# Nanobody replacements against a YdhG-like domain-containing protein

A phenylalanine in a loop of the target, a YdhG-like domain-containing protein from Ekhidna, stood out at this site, where both CDR2 and CDR3 of the starting nanobody met it. All structures and binding outcomes here were computed, not measured.

Target sequence: MSTIQHFILGLDGQQKAIVSYLHHMMLEYDLIGKIRFKIPMYFQKSWVCYLNPIKNDGIELAFLNGYQLSNEQGILQAKNRKMVAGIDIFHVNEIPETAVREIINEALILDQIAKTKN

Starting nanobody: QVQLQESGGGLVQAGGSLRLSCAASGRTFSSYNMGWYRQAPGKEREFVATILSSGITDYADSVKGRFTISRDNAKNTVYLQMNSLKPEDTAVYYCAAAKAGDDLPVAFLPRFYDYWGQGTQVTVSS

Predicted structure:
């Protein structure tokens, strides 16, 4: 059982449903998931995104280089952060799957063409 | 407007221990995320450890279990306890700080930090 599967087992309700769904989606993109800062983070060439529990039983899907993303879908929020932008999700049925997949694809392309960071 | 000063570096034999300190001047230390980085000659600056304003910590795999980061907000100081030192730990160690607000998982990236100390040399002999 992976460390992310252990993380999911420790969740309840909508947080568990949302993280389970999004984790499966990350695996479809061949992203490697690991626990960092006590939350799931996903890696391709460098670290791309993470799933963070938030208030009101929600999950934020956040992108480490969120300011590099176009945000043509209009759903990413920076929340006064320097680098990160993400989307807050409060119910698994409210995940805007098409938009999320477009954002993931953009993030992966940008990661592939970027110079490796230490 | 934060100034950082590292201390506690030096020469130590392999298997030994050192404790680095980083004193911060300026405004509210408790609202800052703090980190330690190191750079060996001819190599890129490498993440070592971070401690967020919330107290959450993270470590590079190469130091996990041997190094411990901690903070004392009353003294505006962050510490790095380095145990079981190896020659490959030889480097200049830098303290770094960033205003909290983006507390999660970018704190291992050097561009996250706004303020950097001058560094302290740690040399581990075999």
């Amino acid at each position: 059982m992976s460390t992310i599967q252990h993380f999911i087992l420790g969740l309840d309700g909508q947080q568990k449903a949302i993280v389970s769904y999004l984790h499966h989606m990350m695996l479809e993109y061949d992203l490697i998931g690991k626990i960092r800062f006590k939350i799931p983070m996903y890696f391709q060439k460098s670290w791309v995104c993470y799933l963070n529990p938030i208030k009101n039983d929600g999950i934020e899907l956040a992108f480490l280089n969120g300011y590099q993303l176009s945000n043509e879908q209009g759903i990413l929020q920076a929340k006064n952060r320097k680098m990160v932008a993400g989307i807050d999700i409060f119910h698994v049925n409210e995940i805007p799957e098409t938009a999320v997949r477009e954002i993931i694809n953009e993030a992966l392309i940008l990661d592939q063409i970027a110079k490796t960071k230490n | 407007q934060v100034q950082l000063q590292e201390s506690g570096g030096g020469l130590v034999q392999a298997g030994g221990s050192l404790r680095l300190s980083c004193a911060a001047s300026g405004r509210t230390f408790s609202s800052y995320n703090m980190g330690w980085y190191r750079q060996a000659p001819g190599k890129e600056r490498e993440f070592v450890a971070t401690i967020l304003s919330s107290g959450i910590t993270d470590y590079a795999d190469s130091v996990k279990g041997r190094f411990t980061i901690s903070r004392d907000n009353a003294k505006n100081t962050v510490y790095l306890q380095m145990n079981s030192l190896k020659p490959e730990d030889t480097a200049v160690y830098y303290c770094a700080a960033a205003k909290a607000g983006d507390d999660l998982p970018v704190a291992f990236l050097p561009r996250f930090y706004d303020y950097w100390g001058q560094g302290t040399q740690v040399t581990v002999s075999s």

Numbering is sequential along each chain and follows no antibody scheme. The phenylalanine was target Phe37, and the site also offered the aromatic and nonpolar side chains of Ile39, Met41, Trp47, Tyr50, Leu64 and Met83, along with the basic Arg36, Arg81 and Lys82.

## Pro105 to Tyr

The predicted affinity conferred by Pro105 to Tyr, in CDR3, exceeded that of the starting design. Proline had rested against target Phe37, Ile39, Met41 and Tyr50, and tyrosine traded Met41 for Asn52 while keeping the rest. Binder Asp103 also gained hydrogen bonds to the target backbone at Lys82 and Met83. The larger ring probably covered this mostly hydrophobic patch better, and it was carried forward.

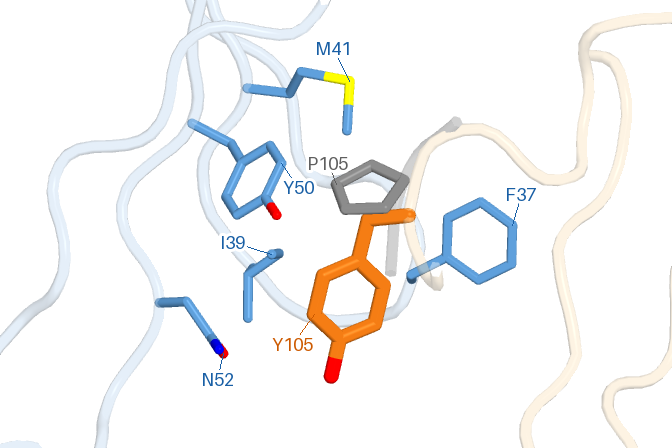
Pro105 to Tyr, with the old side chain gray, the new one orange, and target Phe37, Ile39, Met41, Tyr50 and Asn52 blue. The close-ups each come from a single predicted structure, whose polar contacts are dashed; the discussion ignores those that don't recur across predictions.

## Phe112 to His

With Phe112 to His applied in CDR3, predicted binding stayed about level with the best design so far. In this background neither ring held a steady contact with the target, which may explain why a more polar one mattered little. Phenylalanine stayed.

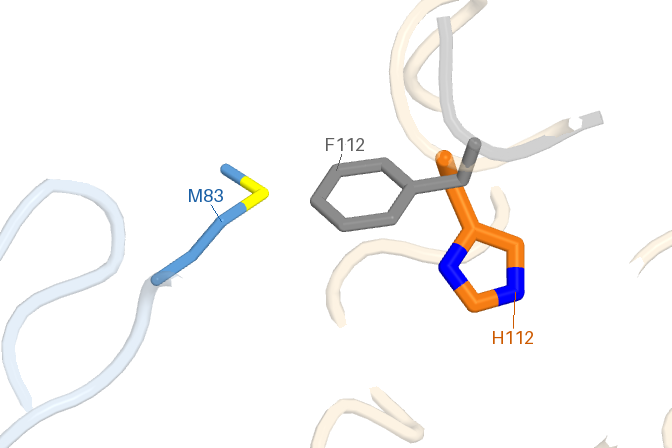
Phe112 to His, shown with target Met83.

## Phe108 to Tyr

Carrying Phe108 to Tyr in CDR3, the modelled complex appeared less stable than the best design so far. Phenylalanine had sat among target Arg36, Phe37, Met41, Trp47 and Leu64. Tyrosine lost Leu64, and the salt bridge to target Arg36 passed from binder Asp58 to Asp61. The added hydroxyl may have been hard to accommodate in largely nonpolar surroundings, and the replacement was dropped.

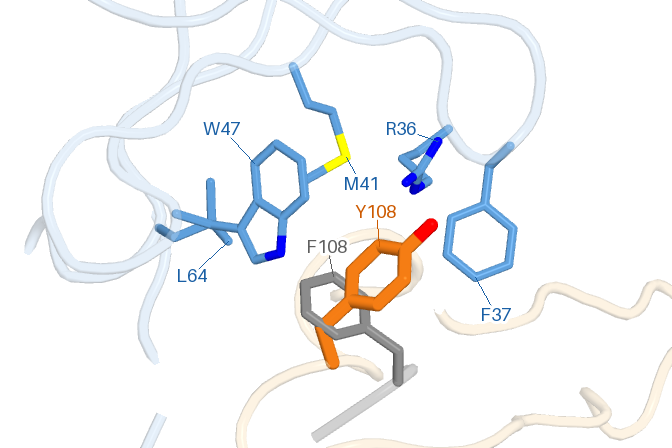
Phe108 to Tyr among target Arg36, Phe37, Met41, Trp47 and Leu64.

## Ile56 to Asp and Leu104 to Ile

Incorporating Ile56 to Asp in CDR2 and Leu104 to Ile in CDR3 was predicted to leave affinity about unchanged. Both original residues had only grazed target Phe37. Ile104 still did, while Asp56 had no lasting contact. Their peripheral positions could explain the tie, although opposing effects might also have cancelled. The pair was not adopted.

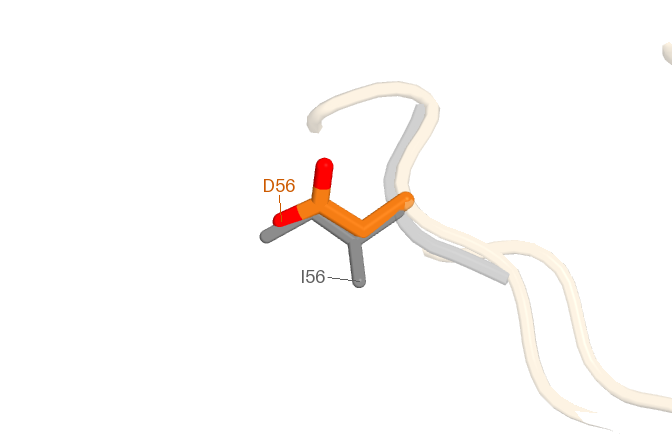
Ile56 to Asp, with the old binder laid onto the new pose and no target residue close enough to draw.

## Tyr105 to Ser

The computed affinity with Tyr105 to Ser trailed that of the best design so far. Serine kept none of the ring's contacts with target Phe37, Ile39, Tyr50 and Asn52, and binder Asp103 lost its hydrogen bonds to the backbone of target Lys82 and Met83. A small polar side chain apparently could not span the patch, so tyrosine remained.

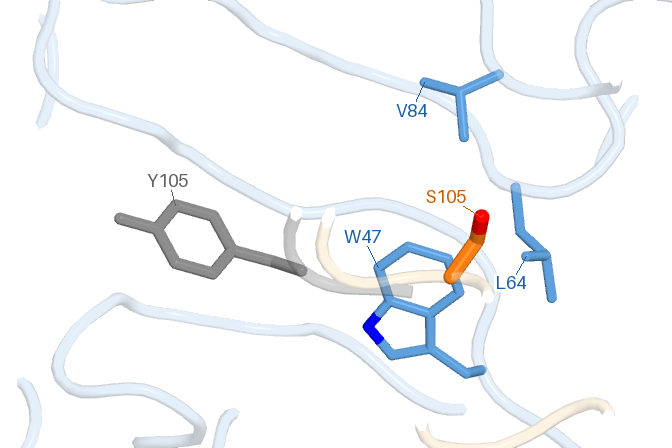
Tyr105 to Ser with target Trp47, Leu64 and Val84, the old binder laid onto the new pose.

## Asp102 to Thr

With Asp102 to Thr applied in CDR3, binding was predicted to weaken. Aspartate had lain against target Asn80 and Arg81, whereas threonine found no steady partner. A negative charge plausibly suited this basic loop, even without a salt bridge. Aspartate was retained.

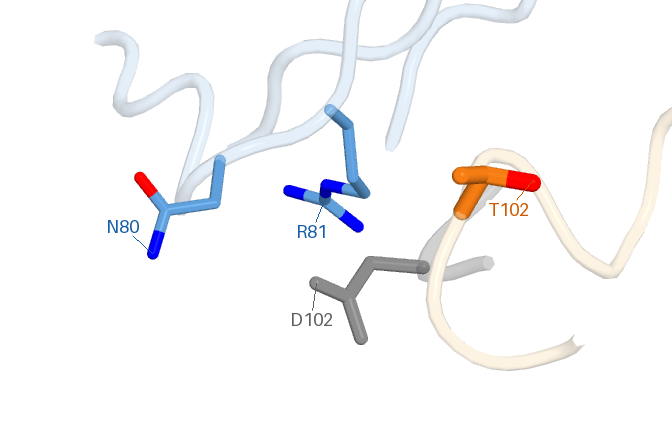
Asp102 to Thr, shown with target Asn80 and Arg81.

## Arg111 to Pro

Carrying Arg111 to Pro in CDR3, the modelled complex appeared far less stable than the best design so far. Arginine had hydrogen-bonded to target Asn65 and leaned on Met83. The variant could not be placed reliably on the target, so its contacts were unknown. Proline cannot donate that hydrogen bond and restricts the backbone, and either could have contributed. Arginine stayed.

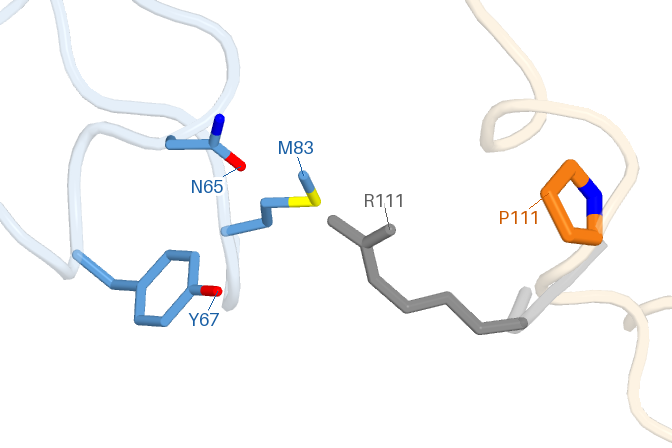
Arg111 to Pro with target Asn65, Tyr67 and Met83, the variant laid onto the earlier design's pose.

## Ile56 to Asp and Val106 to Ala

Incorporating Ile56 to Asp in CDR2 and Val106 to Ala in CDR3 was predicted to boost affinity. Position 56 only brushed target Phe37 before and after, while alanine kept valine's contact with target Met83 but lost Leu64. Elsewhere, binder Asp103 reached target Val84, and framework Asp61 formed a salt bridge with target Arg36, though binder Lys64 also brought a like charge near that arginine. The binder may have settled differently, but neither replacement could be credited alone. Both were carried forward.

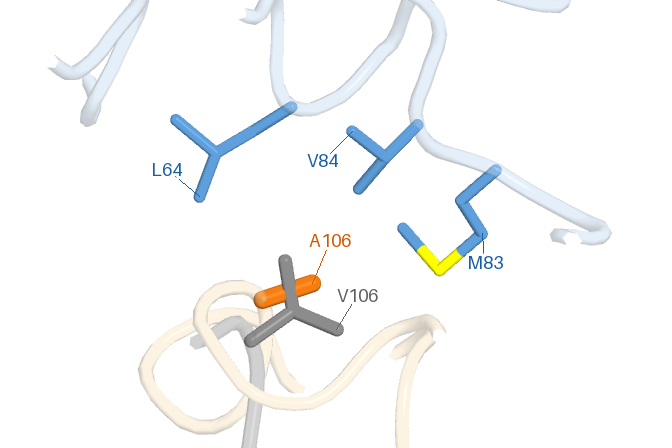
Val106 to Ala, shown with target Leu64, Met83 and Val84.

## Leu104 to Ile

The expected affinity conferred by Leu104 to Ile alone surpassed that of the best design so far. Both isomers merely skimmed target Phe37, and binder Asp103 lost its hold on target Lys82, so the contacts did not explain the gain. Branching nearer the backbone may have favored a useful CDR3 shape. Isoleucine was kept, a reminder that a replacement from a neutral pair can fare differently in another background.

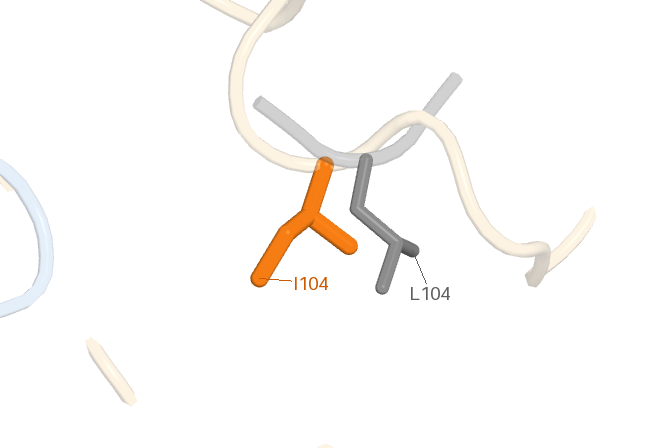
Leu104 to Ile, with no target residue near enough to draw.

## Ala107 to Leu

With Ala107 to Leu applied in CDR3, predicted binding was enhanced. Alanine had made marginal contact with target Phe37 and leucine had no steady partner, so the benefit was probably indirect. Binder Asp102 gained a hydrogen bond to the backbone of target Lys82, and the backbone of binder Phe112 bonded to the same lysine, although binder Ala106 and Leu109 left target Met83. This variant became the best design so far.

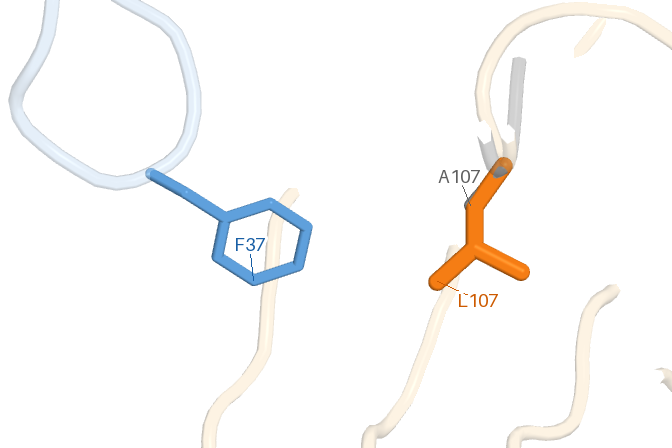
Ala107 to Leu, shown with target Phe37.

## Tyr105 to Lys

Carrying Tyr105 to Lys, the computed complex appeared much less stable than the best design so far. Lysine still reached target Phe37, Ile39 and Tyr50, and even hydrogen-bonded to the Phe37 backbone, but it lost Met41. Binder Asp102 also let go of target Arg81 and Lys82. A flexible cation was probably a poor substitute for a ring on a hydrophobic patch within a basic site. Tyrosine was retained.

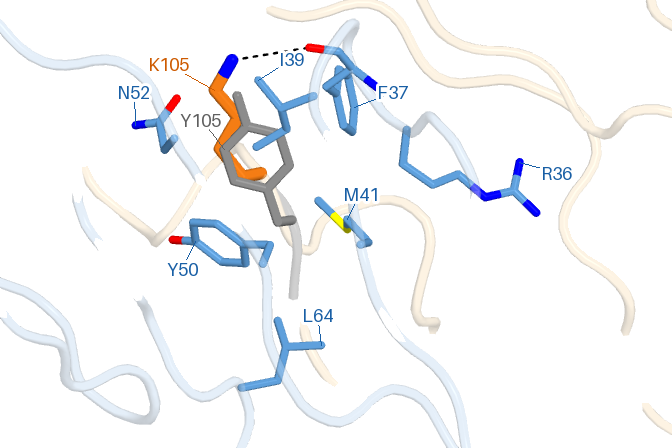
Tyr105 to Lys amid target residues including Phe37, Ile39, Met41 and Tyr50.

## Leu109 to Phe

Incorporating Leu109 to Phe in CDR3 was predicted to reduce affinity. Leucine had touched target Trp47, and phenylalanine added Ser46, Leu64 and Met83. The broader contact did not account for the decline, though the rigid ring may have crowded this part of the interface. Leucine stayed.

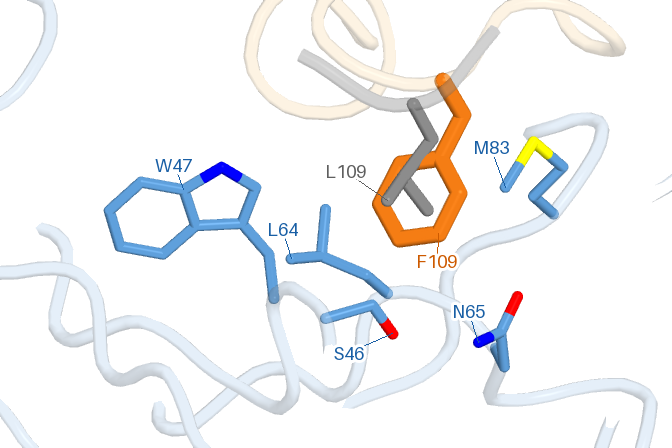
Leu109 to Phe with target Ser46, Trp47, Leu64, Asn65 and Met83.

## Ile104 to Leu and Tyr105 to Pro

The predicted affinity conferred by Ile104 to Leu and Tyr105 to Pro fell far below that of the best design so far. Position 104 met target Phe37 either way, but proline held only Met41 and Tyr50, giving up Phe37 and Ile39. Each replacement undid an earlier gain, so both may have contributed, in unknown shares. Neither was kept.

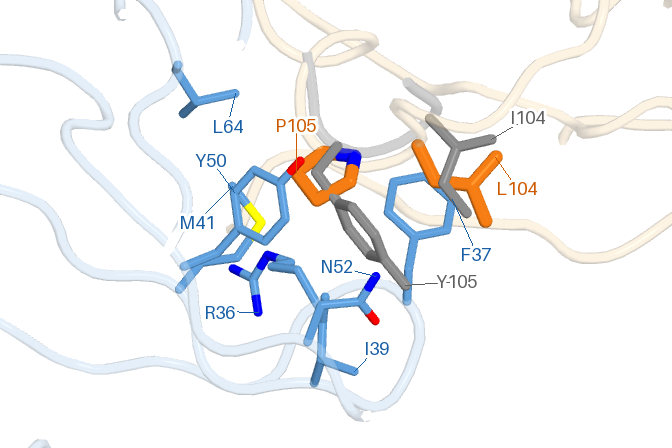
Tyr105 to Pro and Ile104 to Leu, with target residues including Phe37, Ile39, Met41 and Tyr50.

## Arg111 to Lys and Phe112 to Leu

With Arg111 to Lys and Phe112 to Leu applied, modelled binding was greatly reduced. Both positions still met target Met83, but 111 lost its hydrogen bond to target Asn65, and 112 lost its backbone hydrogen bond and packing with target Lys82. Preserving charge and hydrophobic character was apparently insufficient, although the two effects could not be separated. The pair was discarded.

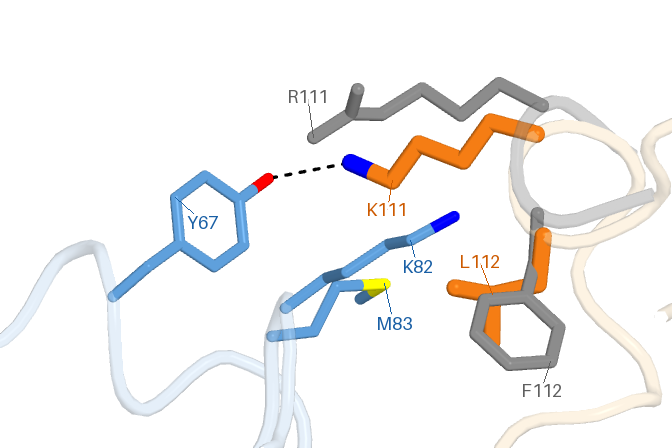
Arg111 to Lys and Phe112 to Leu with target Tyr67, Lys82 and Met83, the old binder laid onto the new pose.

## Asp103 to Thr

Carrying Asp103 to Thr in CDR3, the predicted complex appeared far less stable than the best design so far. Aspartate had formed a salt bridge with target Arg81 and a hydrogen bond with Tyr50, while touching Val84. Threonine kept only Val84, and binder Phe112 came away from target Lys82. The carboxylate likely anchored this stretch of CDR3 as a neutral hydroxyl could not, and aspartate remained.

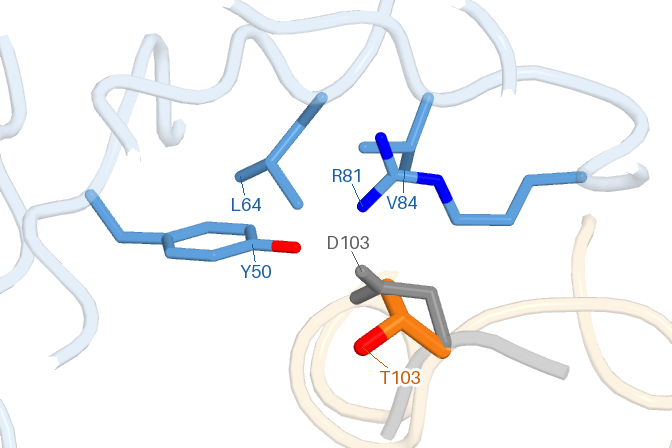
Asp103 to Thr with target Tyr50, Leu64, Arg81 and Val84.

## The resulting design

The best design overall combined Ile56 to Asp, Leu104 to Ile, Pro105 to Tyr, Val106 to Ala and Ala107 to Leu. It was predicted to bind far better than the starting nanobody, and its interface was modelled with confidence.

Final sequence: QVQLQESGGGLVQAGGSLRLSCAASGRTFSSYNMGWYRQAPGKEREFVATILSSGDTDYADSVKGRFTISRDNAKNTVYLQMNSLKPEDTAVYYCAAAKAGDDIYALFLPRFYDYWGQGTQVTVSS

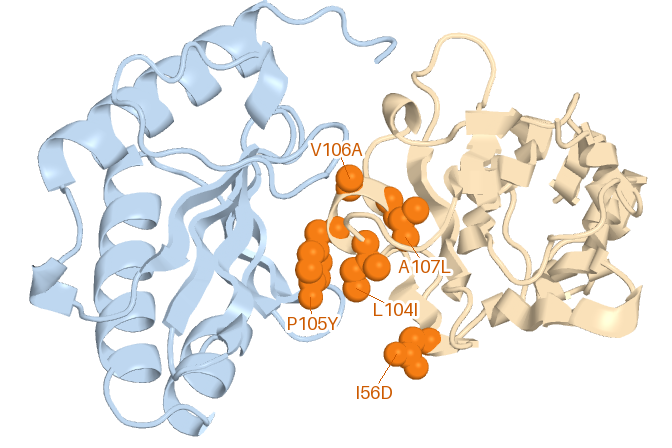
The whole final complex, with the target pale blue, the binder pale orange and the side chains that differ from the start as orange spheres.

## What the predictions favored

CDR3 carried most of the interface. The predictions favored aromatic rings against target Phe37 and its neighbors, with tyrosine at binder position 105 and phenylalanine at 108. They preferred aspartate at binder 102 and 103, facing the target loop around Arg81, and arginine at binder 111, reaching target Asn65. Binder Thr50, Leu52 and Asp58 also met target Phe37, while Asp61 paired with target Lys34 and Arg36, and Asp114 with target Lys82, but none of these positions was varied.

Within CDR3, isoleucine at 104 and leucine at 107 were favored despite little direct contact, possibly through loop shape. The binder's Asp56 and Ala106 were supported only as a pair.

The predictions argued against proline, serine or lysine at binder 105, an added hydroxyl at 108, a phenyl ring at 109 and threonine in place of the acid at 102 or 103. They also strongly disfavored proline at 111, and even the conservative pairing of lysine at 111 with leucine at 112.